# A nanobody against a HigA family antidote protein

The surface covered by this nanobody lay on a bacterial addiction module antidote protein of the HigA family. It comprised an extended, proline-rich loop near the N-terminus, a helix lined with glutamates, and an adjoining patch of mostly nonpolar side chains.

Target sequence: MVRVPKYGPPTHPGEMLFEEFLEPLKMTQVELAERLGVSYPRINELIHGKRGVTPDTALRLERLFGMEAQFWLNLQLAWDLYHVSHSPSAKVIRKIKLLPGLARGVNG

Starting nanobody: EVQLVESGGGLVQAGGSLRLSCVASGITFNLYEMAWYRQPPGNERDWVATISRRKTNYADSVKGRFTVSRDNAKNTLYLQMNSLEPEDTATYYCWDMARNIWGQGTLVTVSS

A model of the two together, with the target as the first chain:
Amino acid sequence: MVRVPKYGPPTHPGEMLFEEFLEPLKMTQVELAERLGVSYPRINELIHGKRGVTPDTALRLERLFGMEAQFWLNLQLAWDLYHVSHSPSAKVIRKIKLLPGLARGVNG
Amino acid sequence: EVQLVESGGGLVQAGGSLRLSCVASGITFNLYEMAWYRQPPGNERDWVATISRRKTNYADSVKGRFTVSRDNAKNTLYLQMNSLEPEDTATYYCWDMARNIWGQGTLVTVSS
């Protein structure tokens, strides 16, 4: 009744960017930063999972690679939900009771 | 728009095997990261397995018994389930995480 759904570990958006876009295209992180018009550290931190994808980054990636900004933001959302659900907060969240008279959704 | 349709569920005795399929239709494009989830009767939906281009990951409860694979030419994701146990009884769903698209599910019942 008050359980948080169990999510599997997702791929970080930066890992997706590197493995599915940069590596196959043989594009360096320096070149990506230049093409996106952002700093190299911003790209490096994203690729190494130290920085998330923001809407600004997602829109730049959409312009360069043609993959919708929502694609990148959905990966970030899944990442964030996973980590919250596996953090100390999860114990507190699981104790929140469903309001009487409501039903839980079927999809998480 | 992309649709995901699971099939291959059914009734099987403990120790048996089933192979589930998930066919993506609508727009022809790459499936970057796909997952299997399951919802036991009266419970929440739980993660089973994930496949990306380079790696697979499994929930501890199915490791060694289940294998996820895909055929990109057919836009099809598979879940091979061996050594089935009554605890594996659930509706199984495939999920395209980046597009946030779920299939309708296929029921697997494992009797003892």

Every structure and every effect on binding described here was predicted by computation, not measured. Residues are numbered sequentially along each chain, without an antibody numbering scheme. Each design made one mutation in the template, the best nanobody up to that point, and was compared with it.

## The acidic helix and the nonpolar patch

The first design changed Arg53 to Lys in the nanobody's CDR2, where the arginine lay against the target's Glu20 and formed a salt bridge with it. The mutation was disfavored by the calculation. No reliable pose emerged, so the cause was uncertain, but keeping the positive charge was evidently not enough in this template.

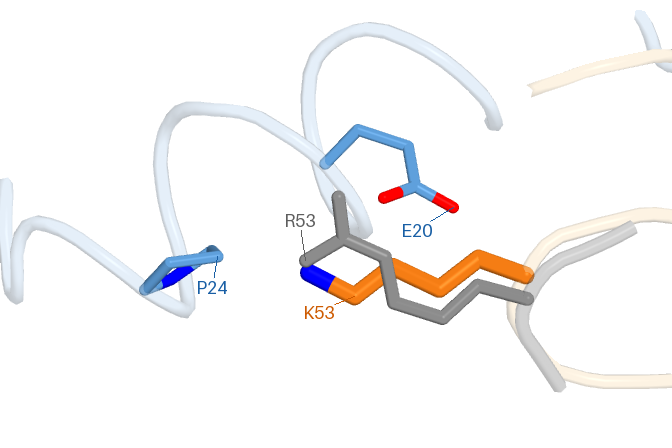
Arg53 to Lys, overlaid on the template's pose near Glu20 and Pro24, with the old side chain gray, the new one orange and target residues blue. Only one of the repeated predictions is pictured each time, with dashes for its possible hydrogen bonds; the discussion ignores those that don't recur across predictions.

In CDR3, Ala98 rested on the target's Phe71 and Leu75, and its backbone hydrogen-bonded to Asn74. Changing Ala98 to Arg was predicted to be harmful. The variant could not be placed with confidence; a long, charged side chain may have been hard to accommodate against this nonpolar surface.

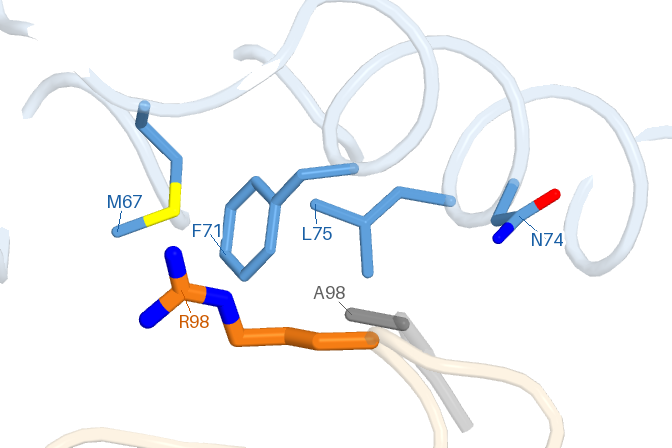
Ala98 to Arg, overlaid on the template's pose near Met67, Phe71, Asn74 and Leu75.

The next design changed Arg54 to Lys, at a CDR2 position that leaned on the target's Glu19 and made a salt bridge with Glu23. This was predicted to be harmless, though no improvement. Lysine kept both interactions, and the backbone of the binder's Arg53 gained a hydrogen bond to Glu20. Either long, positive side chain seemed able to serve here.

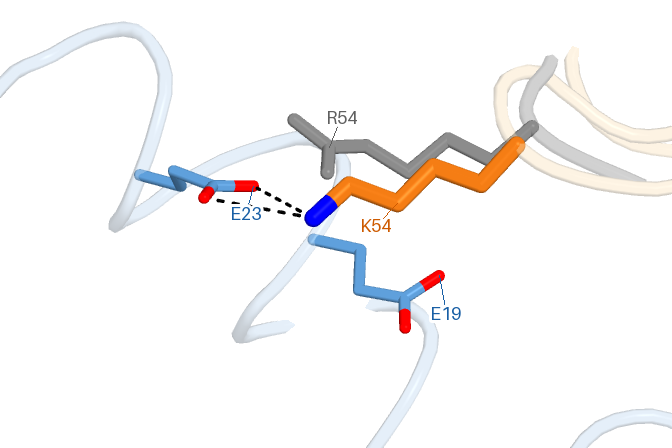
Arg54 to Lys, with the target's Glu19 and Glu23.

Changing Arg53 to His replaced the salt-bridge partner of the target's Glu20 with a shorter ring. The result was computed to be about neutral. Histidine touched and hydrogen-bonded to both Glu19 and Glu20, and the pose shifted. The binder's Phe29 reached Gly66 and Met67, and its Arg54 paired with Glu19, while its Asp46 and Trp47 lost contacts with Lys6 and Gly8. Gains and losses may have canceled.

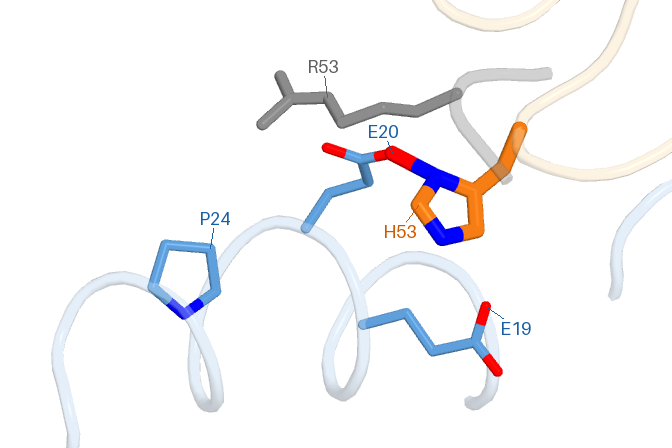
Arg53 to His, with the target's Glu19, Glu20 and Pro24.

Another design changed Ala98 to Ile, putting a larger hydrocarbon where alanine met the target's Phe71, Leu75 and Asn74. It was a predicted loss, and its pose was too uncertain to interpret. Since both a charged and a nonpolar replacement fared poorly, limited room was a likelier explanation than polarity alone.

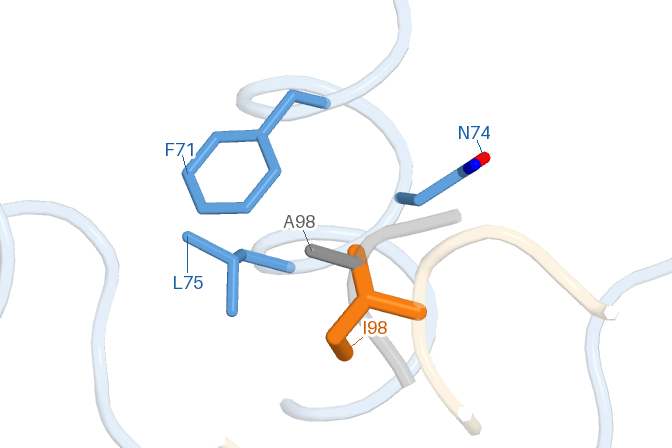
Ala98 to Ile, with the target's Phe71, Asn74 and Leu75.

## CDR2 along the proline-rich loop

The binder's Lys55 formed a salt bridge with the target's Glu15. Changing Lys55 to Arg left the prediction essentially unchanged. Arginine gave up the bridge and only grazed Thr11; elsewhere, the binder's Asn57 gained contact with Pro9, and its Asp46 no longer rested on Lys6. The bridge therefore appeared dispensable, at least with arginine in this position.

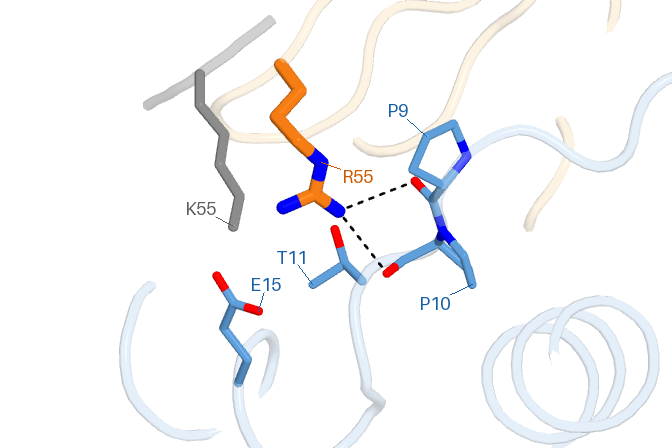
Lys55 to Arg, with the target's Pro9, Pro10, Thr11 and Glu15.

Thr50, also in CDR2, had no lasting contact with the target. Changing Thr50 to Ile was favored by the calculation, and this design became the template. Isoleucine settled against the target's Gly8 and Pro9, probably because an exposed glycine backbone and a proline ring offered a good surface for a larger nonpolar group. The binder's Arg45 also gained a hydrogen bond to the backbone of Asn107, while its Met97 drew away from Pro10.

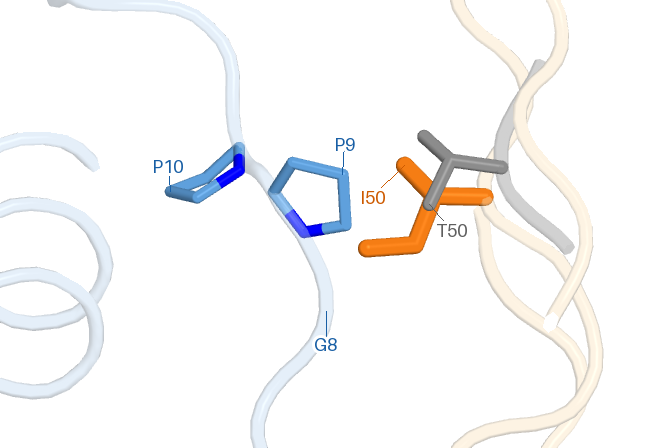
Thr50 to Ile, with the target's Gly8, Pro9 and Pro10.

## The glutamates opposite CDR2

With Ile50 in place, the binder's Arg53 still lay against the target's Glu20 in a salt bridge. Changing Arg53 to Lys in this template was computed to be strongly unfavorable. Again there was no dependable pose, and thus no contacts to explain the size of the effect.

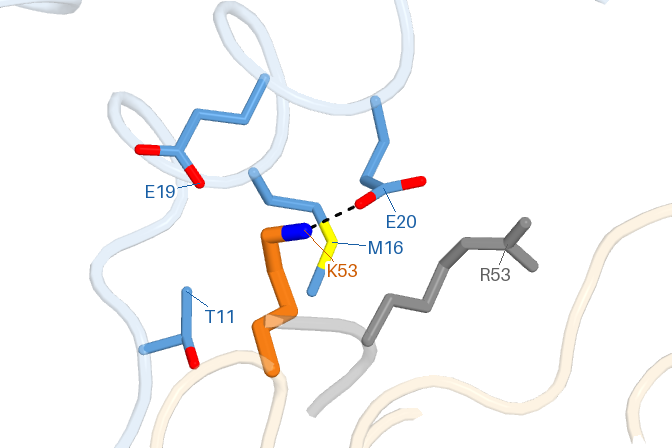
Arg53 to Lys in the Ile50 template, with the target's Thr11, Met16, Glu19 and Glu20.

In the same template, Arg54 rested on the target's Glu19 and formed salt bridges with both Glu19 and Glu23. Changing Arg54 to Ala was predicted to be harmful. The pose was unresolved, but a methyl group lacks both the reach and the charge that arginine and lysine share, which plausibly accounted for the loss.

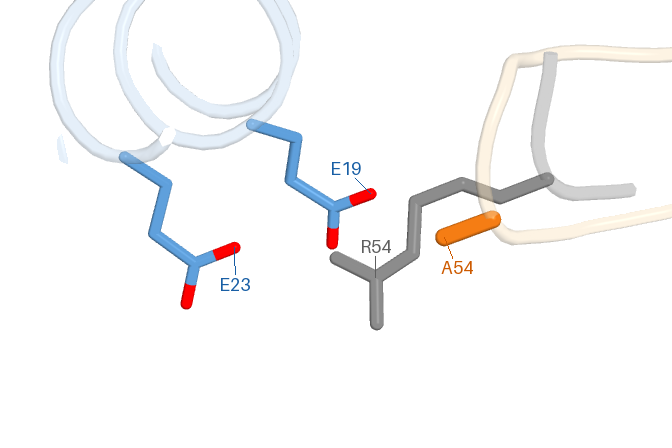
Arg54 to Ala in the Ile50 template, with the target's Glu19 and Glu23.

## Around the target's Pro10 and Thr11

Glu33 in CDR1 touched the target's Thr11 and hydrogen-bonded to both its side chain and its backbone. Changing Glu33 to Gln was disfavored by the calculation. Glutamine retained those bonds and also lay against Pro10, Met16 and Leu75, so the contacts did not explain the result. One possibility is that a charged carboxylate accepts these hydrogen bonds better than a neutral amide does.

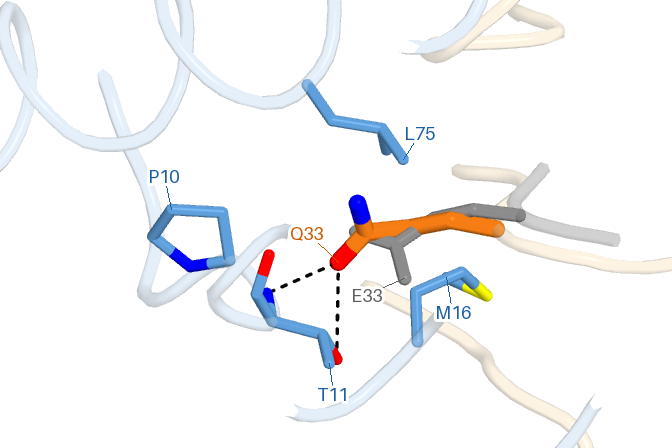
Glu33 to Gln, with the target's Pro10, Thr11, Met16 and Leu75.

Met97 in CDR3 by now only brushed the target's Pro10, Asn74 and Ala78. Changing Met97 to Val brought a large predicted gain, and the template thereafter carried both Ile50 and Val97. Valine itself made only light contact with Asn74, Leu75 and Ala78, while the binder's Asp46 gained a hydrogen bond to the backbone of Lys6. These differences hardly explained so large an effect. A compact, branched residue may have steadied CDR3 or let the two surfaces seat better.

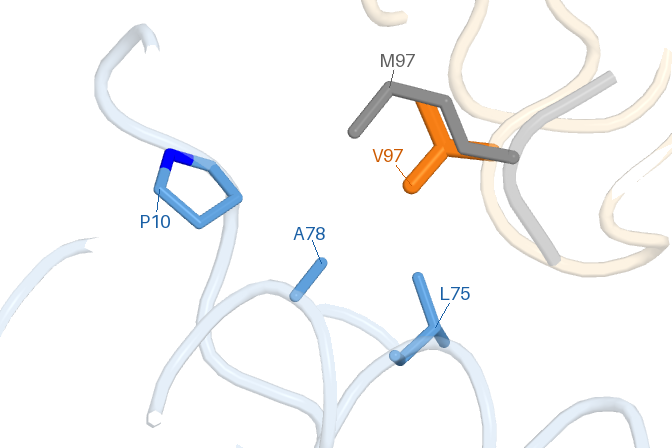
Met97 to Val, with the target's Pro10, Leu75 and Ala78.

## CDR2 and CDR1 across the acidic helix

In the new template, Arg54 lay on the target's Glu19 and paired with Glu23. Changing Arg54 to Ala here was computed to be unfavorable. Alanine scarcely reached Glu19 and had no interaction with Glu23, consistent with a need for a long, positive side chain.

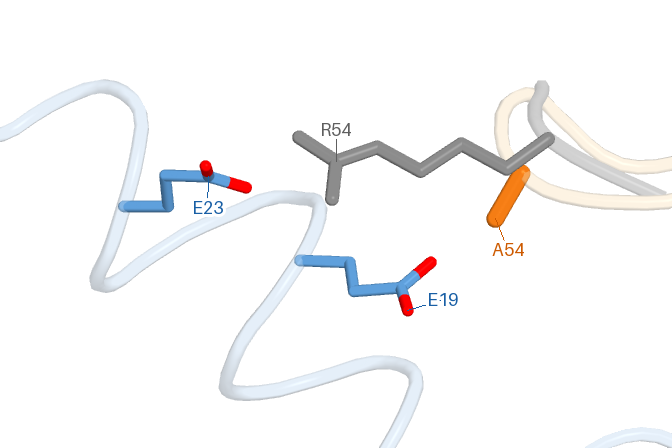
Arg54 to Ala in the Ile50 and Val97 template, with the target's Glu19 and Glu23.

The binder's Arg53 now hydrogen-bonded to the backbone of the target's Glu19, besides its close contact and salt bridge with Glu20. Changing Arg53 to Gly produced a large predicted loss. The nanobody adopted a different pose, with glycine only skimming Met16 and Glu20. Removing the side chain probably cost an anchor on the helix, and glycine may also have loosened the loop.

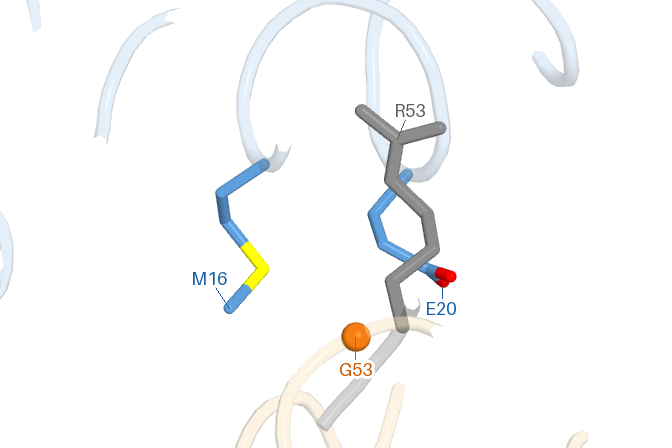
Arg53 to Gly, with the old binder overlaid on the new pose, beside the target's Met16 and Glu20.

Tyr32 in CDR1 nestled among the target's Met16, Glu20, Phe21, Met67 and Phe71. Changing Tyr32 to Arg was predicted to be harmful. Arginine kept only the contact with Phe21. The binder's Glu33 also lost its contact with Pro10, Glu44 its contact with Arg3, and Asp46 its hydrogen bond to the Lys6 backbone. Despite the nearby glutamate, this mostly nonpolar site seemed to suit an aromatic ring better than a flexible cation.

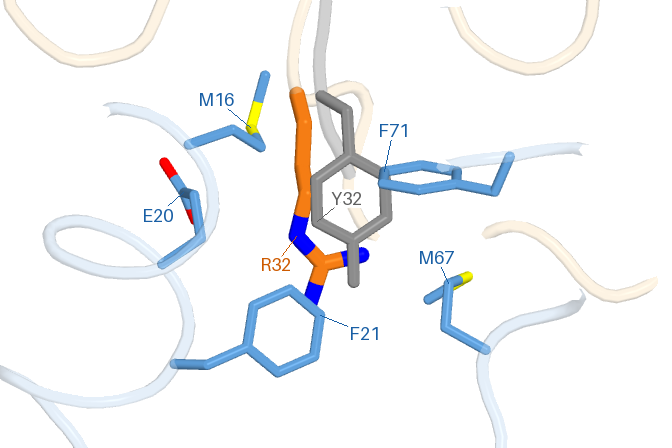
Tyr32 to Arg, with the target's Met16, Glu20, Phe21, Met67 and Phe71.

A further design changed Arg53 to Lys in the template bearing Ile50 and Val97, where arginine engaged the target's Glu20 and the backbone of Glu19. This time the mutation was favored by the calculation, and Lys53 joined the template. Lysine kept the hydrogen bond to the Glu19 backbone and lay against both glutamates, without the salt bridge to Glu20.

These contacts did not explain the reversal. Val97 was the only difference from the template in which lysine had been strongly disfavored, which suggested that it allowed a fit that lysine could exploit.

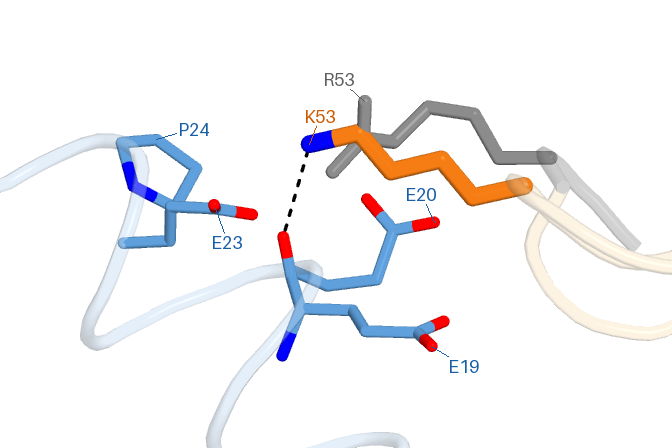
Arg53 to Lys in the Ile50 and Val97 template, with the target's Glu19, Glu20, Glu23 and Pro24.

Next to the new Lys53, Arg54 still leaned on the target's Glu19 and bridged to Glu23. Changing Arg54 to Ala in this setting was a predicted loss. Alanine stayed against Glu19, but the salt bridge was gone. Its poor showing in each template tested pointed to the charge pair with Glu23 as the useful feature.

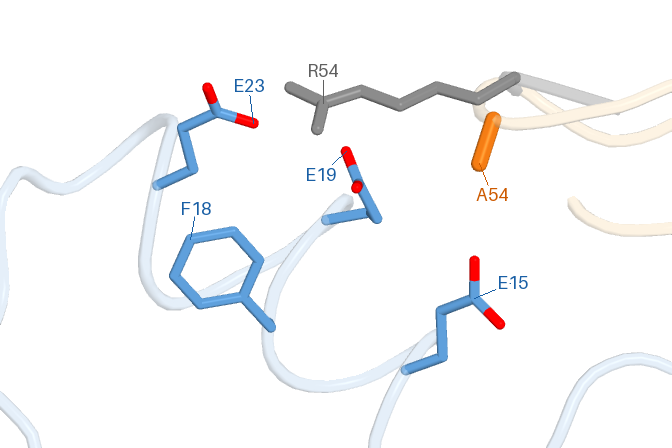
Arg54 to Ala in the template containing Lys53, with the target's Glu15, Phe18, Glu19 and Glu23.

## The margins of the nonpolar patch

Phe29 in CDR1 lay against the target's Met67. Changing Phe29 to Gln was predicted to be harmless, with no clear gain, and the template kept phenylalanine. Glutamine made the same contact, suggesting that this position did not require an aromatic ring.

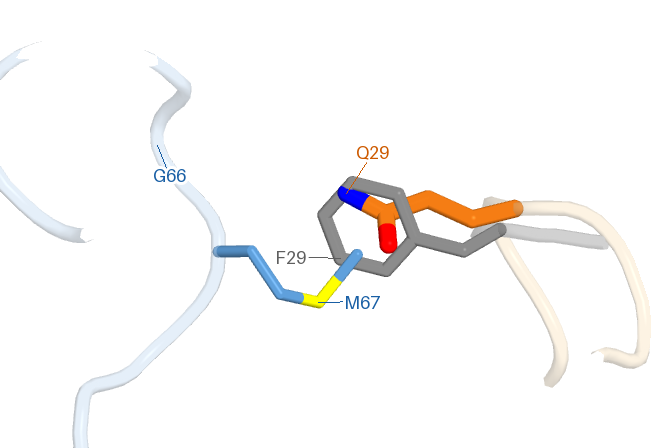
Phe29 to Gln, with the target's Gly66 and Met67.

Trp95, at the base of CDR3, made only glancing contact with the target's Ala78. Changing Trp95 to Val was computed to be unfavorable. Valine had no persistent target contact, and other interactions disappeared: the binder's Phe29 with Met67, Glu33 with Pro10, and Asp46 with the Lys6 backbone. The bulky ring may have supported the nanobody's binding face from within.

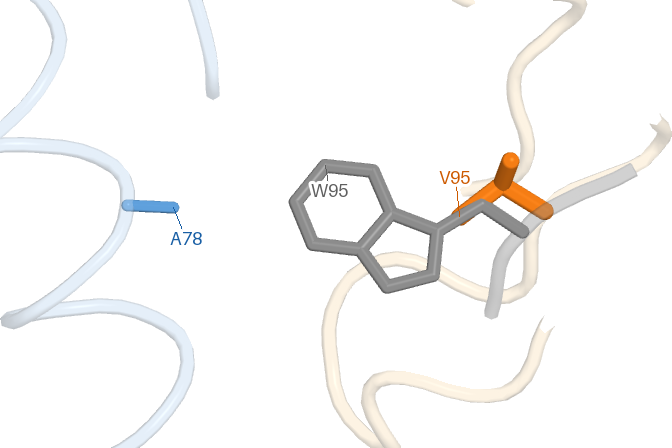
Trp95 to Val, with the target's Ala78.

## The interface as a whole

The best design combined Thr50 to Ile, Met97 to Val and Arg53 to Lys. It was strongly favored over the starting nanobody by the calculation, although its predicted interface was only moderately confident.

Final nanobody: EVQLVESGGGLVQAGGSLRLSCVASGITFNLYEMAWYRQPPGNERDWVAIISKRKTNYADSVKGRFTVSRDNAKNTLYLQMNSLEPEDTATYYCWDVARNIWGQGTLVTVSS

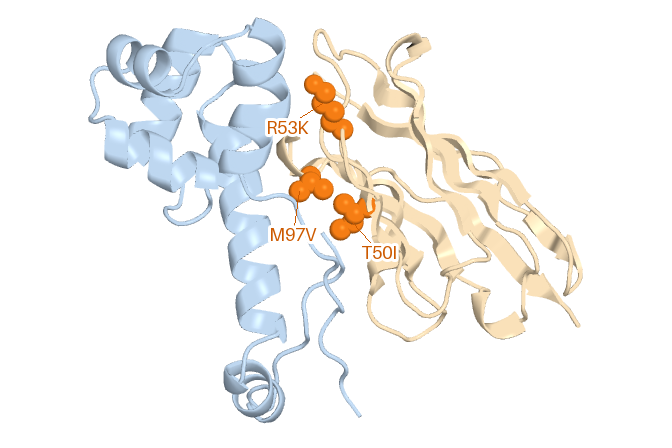
The final complex, with the target pale blue, the binder pale orange and the side chains that differ from the start as orange spheres.

Along the target's N-terminal loop, the predictions favored nonpolar Ile50 against Gly8 and Pro9, and Glu33, rather than its amide counterpart, at Thr11. The binder's framework supplied further contacts that no mutation tested. Its Asp46 paired with Arg3, Trp47 ran along Lys6 to Pro9, and Tyr37 hydrogen-bonded to the Gly8 backbone.

On the acidic helix, the predictions favored a long, positive residue at binder position 54, facing the target's Glu23, and a substantial polar side chain at position 53, against Glu19 and Glu20. Lysine was preferred at 53 only once Val97 was present. Position 55 accepted lysine or arginine.

At the nonpolar patch, they favored aromatic Tyr32 among the target's Met16, Met67 and Phe71, small Ala98 against Phe71 and Leu75, and compact Val97, with Trp95 retained nearby. Binder position 29 was more permissive. The calculations argued against enlarging position 98, putting arginine at 32, shrinking 95 to valine, or stripping the side chains from 53 and 54.